# Shaping a minibinder against a DUF2383 protein

Our target is a DUF2383 domain-containing protein from Streptomycetaceae, possibly just one domain of it. The site is a broad, mostly helical surface, where nonpolar and aromatic side chains lie among charged ones.

Here is the target sequence: MLDNTNLRDLIRRWRATPESTAALFGEASDAIRATAATKERVLYPAVREADPSRAGLVDSVIAQNRRIEGFLSVAERLGPHGIGFQDEAQEAAAATDGLLVHERRDILPALDRLSPEERERLDDDYRTAWVDVSTKLAATRATRDPRGNTGTPGTADASH

We start from this two-helix, 63-residue minibinder: MRRSSSLIELIEEQDQILREIATAIMGLPSDDPGRAEAALRRALEKWRRLPEETAAEVAERAQ

A model of the two together, with the target as the first chain:
Amino acid sequence: MLDNTNLRDLIRRWRATPESTAALFGEASDAIRATAATKERVLYPAVREADPSRAGLVDSVIAQNRRIEGFLSVAERLGPHGIGFQDEAQEAAAATDGLLVHERRDILPALDRLSPEERERLDDDYRTAWVDVSTKLAATRATRDPRGNTGTPGTADASH
Amino acid sequence: MRRSSSLIELIEEQDQILREIATAIMGLPSDDPGRAEAALRRALEKWRRLPEETAAEVAERAQ
Repeated sequence: MLDNTNLRDLIRRWRATPESTAALFGEASDAIRATAATKERVLYPAVREADPSRAGLVDSVIAQNRRIEGFLSVAERLGPHGIGFQDEAQEAAAATDGLLVHERRDILPALDRLSPEERERLDDDYRTAWVDVSTKLAATRATRDPRGNTGTPGTADASH
Repeated sequence: MRRSSSLIELIEEQDQILREIATAIMGLPSDDPGRAEAALRRALEKWRRLPEETAAEVAERAQ
């Protein structure tokens, strides 16, 4: 956990790096989280119902999503210049890539067991959930770091 | 165009963009961090468009 001294060091390093890197990583984190949330809400339950023998595999990918989110949270707190950012960001990225491979190989084939009607309902539900999750994350990100309105620290309020 | 994209196609598009994001993240602390940032910007630009395209497909299906 960061204290005031460590936080000031991280802020100093962050200002030495272009602000866009931290914002880009935050968006990347949101993209990874949005996909996980959508799949956990809609896809994985459907896989578990369609093929109960894959329940252990579903549990495994959900657990890996929690690990990925942990790496992302630590990396975001450290910032692009923080000590340990590289390790945490790379762990998150590598774990994400591995999860996508695992999912394609071991999870998605269960969808072949769905009837055409079940597939159509899942398709609609997934797309609706994806739009909902993505919209909410974009709104949260925009509120936390409004674009263009805070580009001049120290003088922004004086120069409105 | 009717139901030209399937759930698998959407998931594969999401996963492809996520792989591009992951690859770019792993390159950020390189000797050429500008390249990794540019790659990340390109991947995120695709990502930002995907929900809009998906929302349009949802609306079209409701017709």

Every structure and binding effect we discuss is computed, and none has been measured. Each variant is built on the best design so far, which we call the parent, and judged against it.

## 1. Binder position 47

We begin with methionine in place of Trp47, and computed binding goes up sharply. The tryptophan, on the binder's second helix, rests against target Ala31 and Trp130, and methionine keeps both partners.

The differences appear elsewhere. Binder Gln14 now reaches target Thr35, binder Met26 reaches Ala94, and binder Leu44 reaches Ala28, while the backbone of binder Leu7 loses its hydrogen bond to target Asp123. Plausibly, a slim, flexible side chain lets both helices settle more snugly than a rigid indole does. This variant becomes the parent.

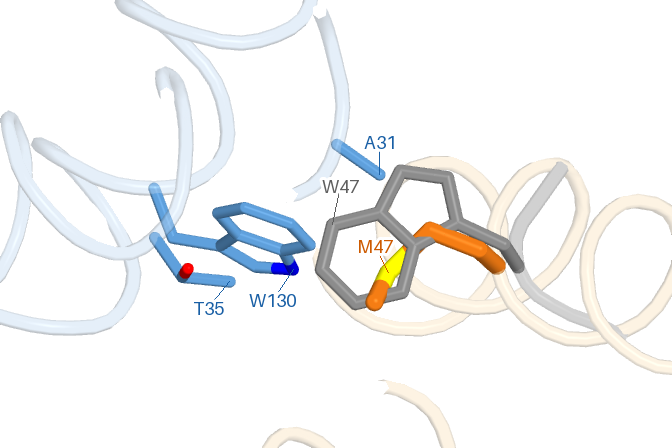
Methionine (orange) in place of Trp47 (gray), with target Ala31, Thr35 and Trp130 in blue. In every panel, a dashed line is a polar contact in that particular model; the text follows the consensus of the predictions, so the two can differ.

## 2. Binder position 61

With lysine in place of Arg61, computed binding stays level. Near the end of the second helix, arginine forms salt bridges with target Asp123 and Asp124 but sits close to the target's positive Arg127. Lysine keeps the Asp124 bridge and sheds both the Asp123 bridge and that like-charge encounter, while binder Leu7 regains its backbone hydrogen bond. These effects may cancel, and we keep arginine.

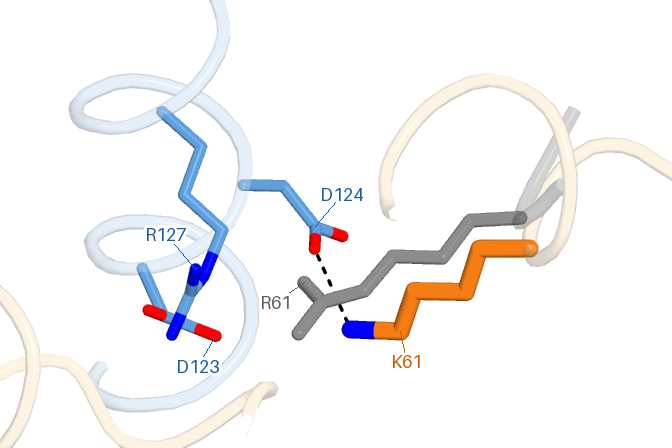
Lysine in place of Arg61, near target Asp123, Asp124 and Arg127.

## 3. Binder positions 29 and 51

Now take aspartate in place of Pro29 together with phenylalanine in place of Pro51. This variant is predicted to bind better.

In the loop between the helices, aspartate preserves the contact with target Gln86 and adds a hydrogen bond to Gln90, which proline's side chain cannot make. On the second helix, phenylalanine keeps target Trp130 and Ser134 and extends to Val131, which binder Thr54 gives up. An aromatic ring suits this largely nonpolar patch, but we cannot divide the credit between the swaps. Both go into the new parent.

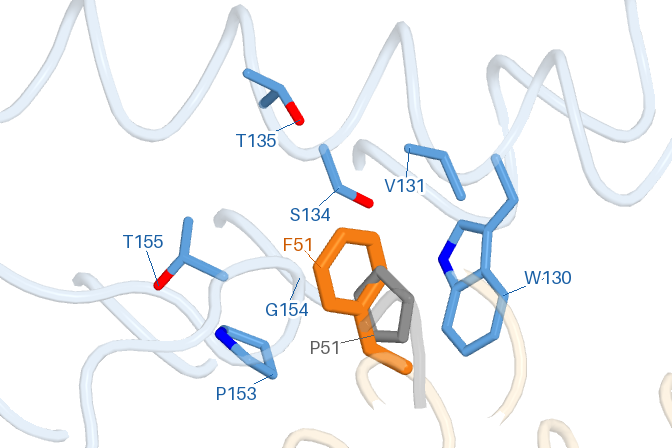
Phenylalanine in place of Pro51, beside target Trp130, Val131 and Ser134.

## 4. Binder position 5

Leucine in place of Ser5 leaves computed binding about where it was. In the binder's opening loop, serine hydrogen bonds to target Arg127 through both side chain and backbone. Leucine has no hydroxyl and keeps only the backbone bond, so the side-chain bond seems dispensable. The parent stands.

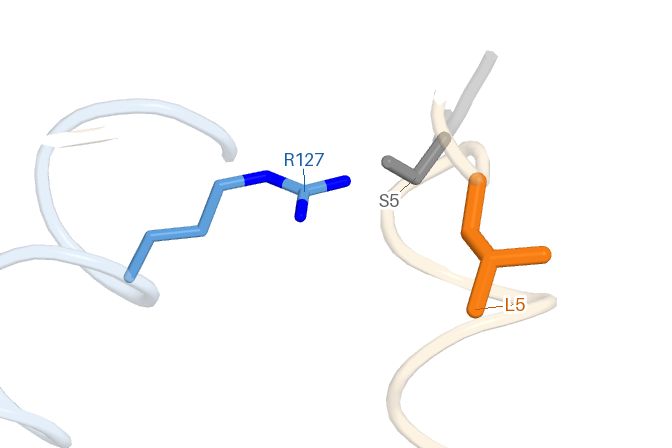
Leucine in place of Ser5, next to target Arg127.

## 5. Binder position 52

Next is alanine in place of Glu52, predicted to bind about equally well. Neither side chain makes a lasting target contact from this spot on the second helix, which probably explains why removing the charge matters so little. Glutamate stays.

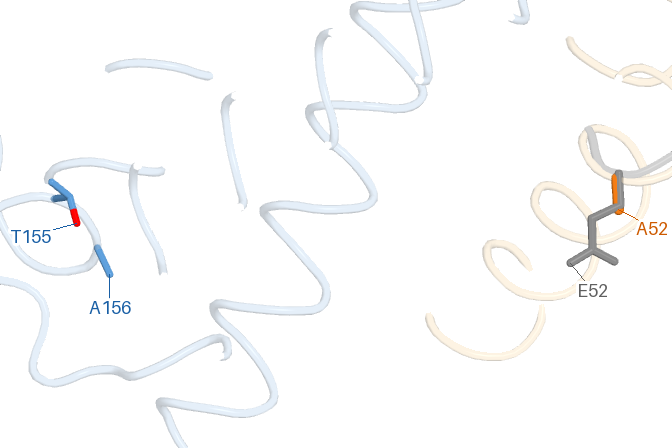
Alanine in place of Glu52, with target Thr155 and Ala156.

## 6. Binder position 7

Putting alanine in place of Leu7 hardly moves computed binding. At the start of the first helix, leucine nestles against target Leu122, Asp123 and Tyr126. The shorter alanine loses Tyr126 but makes a backbone hydrogen bond to Asp123.

Other contacts shuffle. Binder Leu10 trades target Arg127 for Trp130, binder Phe51 meets the target's own Leu10, and binder Arg19 pairs with target Asp97, while binder Arg61 loses Asp123. The rearrangement may offset the missing bulk. We retain leucine.

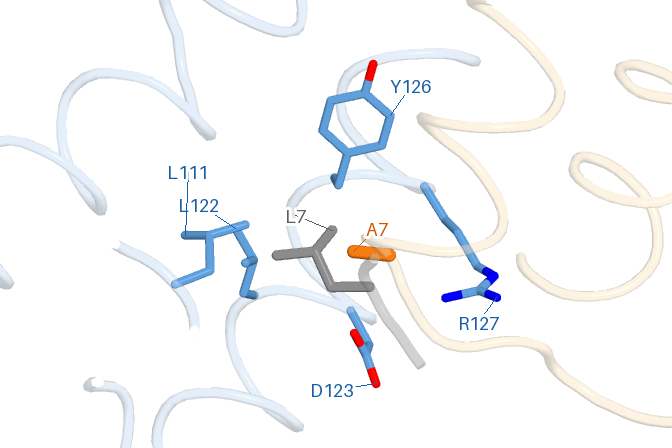
Alanine in place of Leu7, facing target Leu122, Asp123 and Tyr126.

## 7. Binder positions 7 and 55

This variant combines alanine in place of Leu7 with glutamine in place of Ala55, and computed binding holds steady. Position 7 again exchanges contact with target Tyr126 for the backbone bond to Asp123. On the second helix, Ala55 only grazes target Val131, whereas the longer glutamine lies against it. Binder Arg19 also gains target Asp97 and Leu100, and binder Arg61 loses Asp123. We carry neither swap forward.

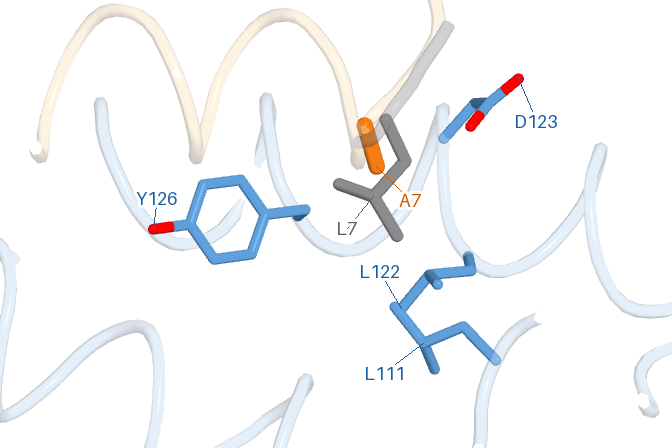
Alanine in place of Leu7, among target Leu111, Leu122, Asp123 and Tyr126.

## 8. Binder positions 4 and 55

Proline in place of Ser4, paired with glutamine in place of Ala55, is predicted to bind much like the parent. The loop serine has no stable target partner, and proline merely brushes target Arg127. Glutamine again meets target Val131, and the bridge from binder Arg19 to target Asp97 reappears. These additions apparently carry little weight, and the parent remains.

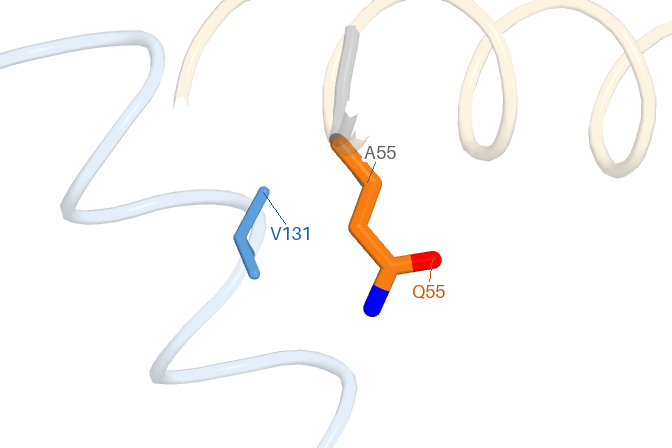
Glutamine in place of Ala55, beside target Val131.

## 9. Binder position 55

What about glutamine in place of Ala55 alone? Computed binding is essentially unchanged. The fuller contact with target Val131 recurs, and binder Glu12 gains a salt bridge to target Arg104. Glutamine's polar tip may simply have little to offer a nonpolar valine. We stay with alanine.

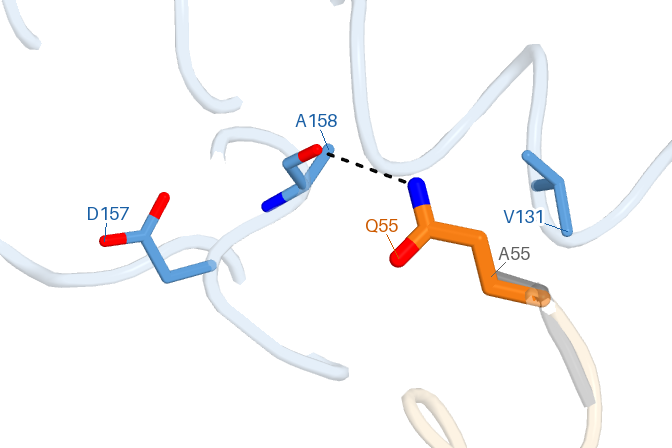
Glutamine in place of Ala55, with target Val131, Asp157 and Ala158.

## 10. Binder position 54

Valine in place of Thr54 makes no real difference to computed binding. Both are branched and similar in size, and both lie against target Arg127 and Trp130 from the second helix. Shape seems to matter more here than the hydroxyl, and threonine stays.

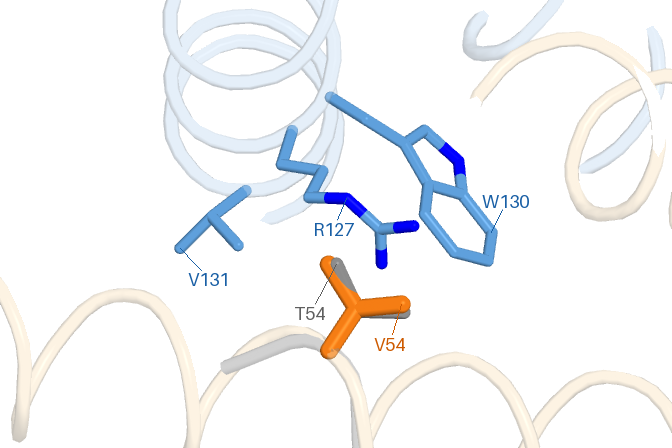
Valine in place of Thr54, near target Arg127, Trp130 and Val131.

## 11. Binder positions 6 and 7

With threonine in place of Ser6 and alanine in place of Leu7, the variant is predicted to bind no better and no worse. The loop residue shifts from a glancing contact with target Arg127 to an equally light one with Asp123. Alanine this time keeps all of leucine's partners and adds the backbone bond. Binder Arg19 again gains target Asp97 as binder Arg61 loses Asp123, perhaps an even trade. Neither swap is adopted.

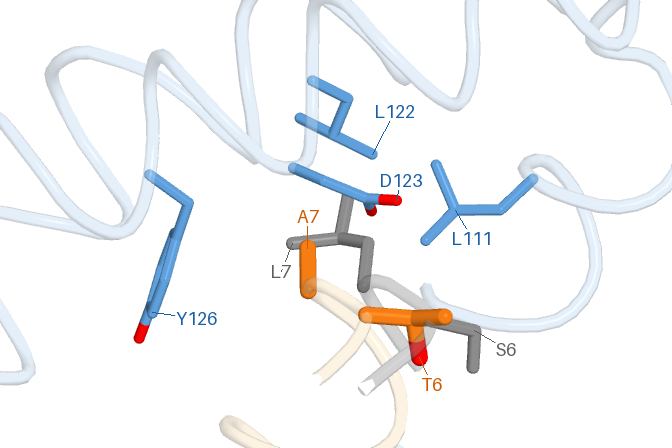
Threonine in place of Ser6 and alanine in place of Leu7, near target Leu122, Asp123 and Tyr126.

## 12. Binder position 42

Here we have glutamate in place of Arg42, and computed binding is flat. The charge reverses, but neither residue engages the target from this part of the second helix, so the interface probably feels little of it. We keep the parent.

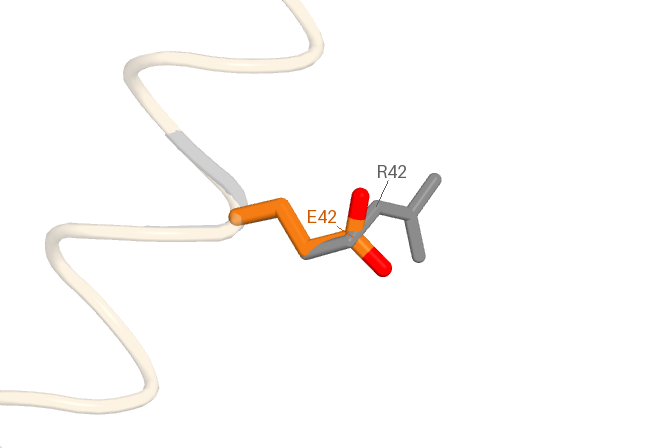
Glutamate in place of Arg42, with no target residue close enough to show.

## 13. Binder position 50

For arginine in place of Leu50, computed binding is again comparable. Leucine leans on target Trp130 from the second helix. Arginine's long chain preserves that contact but brings positive charge near target Arg127. Meanwhile, binder Arg61 loses both its own like-charge encounter with Arg127 and its Asp123 bridge, and binder Leu7 recovers its backbone bond. One repulsion may just replace another. Leucine stays.

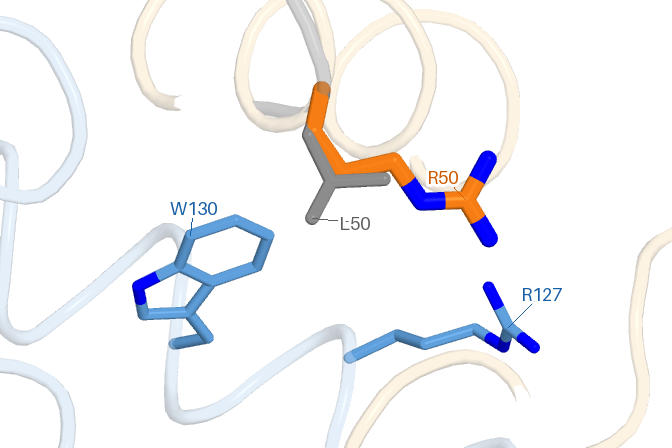
Arginine in place of Leu50, beside target Arg127 and Trp130.

## 14. Binder position 52

Tyrosine in place of Glu52 is predicted to bind on a par with the parent. Where glutamate has no steady partner, the ring reaches target Ile11 and Trp14, chemically suitable neighbors. Binder Phe51 also gains target Leu10, and binder Arg19 bridges to Asp97. The contacts do not explain why this brings no benefit. We leave the swap behind.

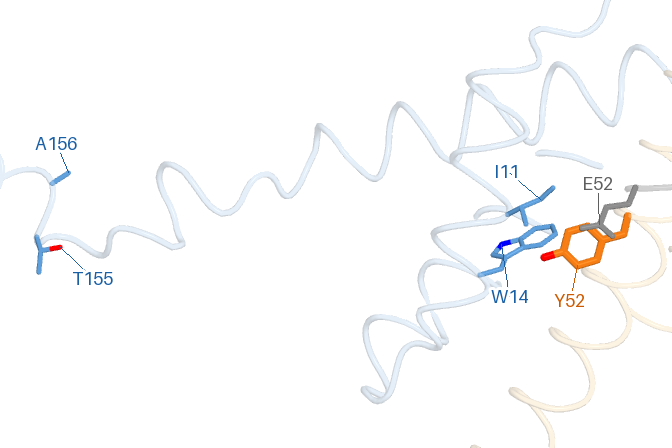
Tyrosine in place of Glu52, with target Ile11 and Trp14.

## 15. Binder position 16

Computed binding shows little response to glutamate in place of Gln16. Neither residue holds a target contact from this position on the first helix. Nearby binder Glu12 does pick up a salt bridge to target Arg104, but as in variant 9, it comes without a predicted gain. Glutamine remains.

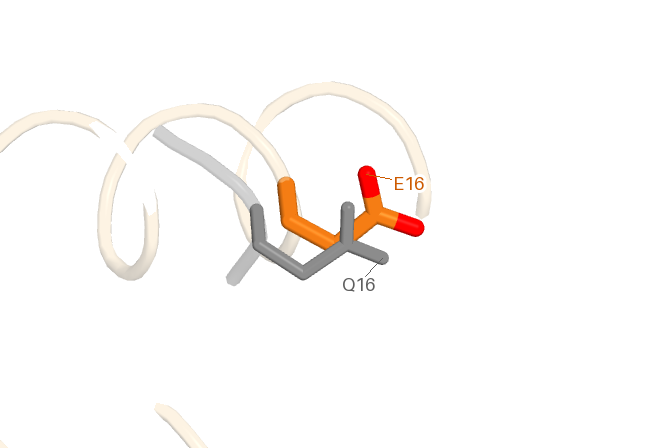
Glutamate in place of Gln16, with no target residue within drawing range.

## 16. Binder positions 7 and 10

Alanine in place of Leu7, together with isoleucine in place of Leu10, leaves computed binding practically the same. Alanine keeps leucine's partners and adds the backbone bond, while binder Arg61 loses target Asp123. A helical turn along, isoleucine retains target Tyr126 and Arg127 and adds Trp130. Leucine also reaches Trp130 in the other Ala7 variants, so that contact need not reflect isoleucine's shape. The parent is kept.

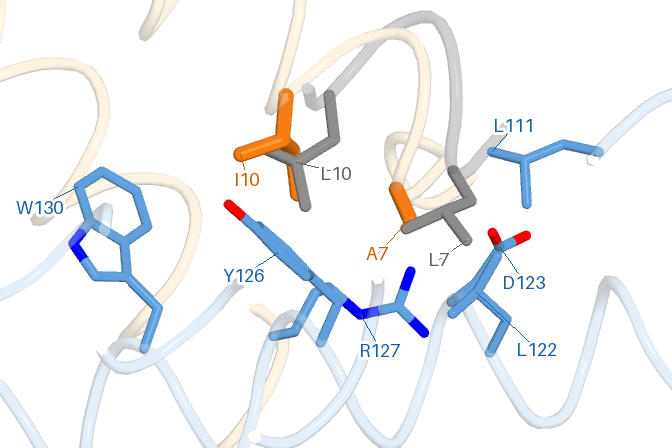
Alanine in place of Leu7 and isoleucine in place of Leu10, near target Asp123, Tyr126, Arg127 and Trp130.

## What this target wants

The best design is variant 3, carrying Asp29, Met47 and Phe51. It is predicted to bind far better than the starting design, with a confidently modelled interface.

Its sequence is: MRRSSSLIELIEEQDQILREIATAIMGLDSDDPGRAEAALRRALEKMRRLFEETAAEVAERAQ

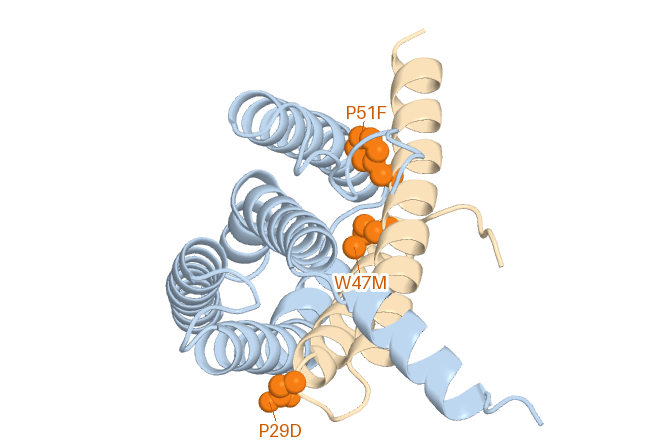
The final complex, with the target pale blue, the binder pale orange and the changed side chains as orange spheres.

The predictions favor a long nonpolar face. On the binder's first helix, Ile11, Leu18 and Ile25 cover target residues including Leu43, Ile32 and Phe25. On the second, Leu40 and Leu44 meet target Leu24, while Met47, Leu50, Phe51 and Thr54 gather around Trp130.

Polar contacts frame that face: binder Gln14 with target Tyr126, and salt bridges from binder Asp15, Arg48, Glu57 and Arg61 to target Lys39, Glu27, Arg127 and Asp124, respectively. Most of these positions go untested, so their roles are inferred from the model.

The clearest predicted preference is for flexible methionine at binder position 47, where bulky tryptophan is the choice to avoid. An aromatic ring at 51 and a hydrogen-bond acceptor at 29 are favored as a pair over the prolines. Positions 5, 7, 42, 52, 54 and 55 tolerate the alternatives tried. Finally, avoid judging a swap by its new contacts alone, since added packing or salt bridges often leave computed binding unchanged.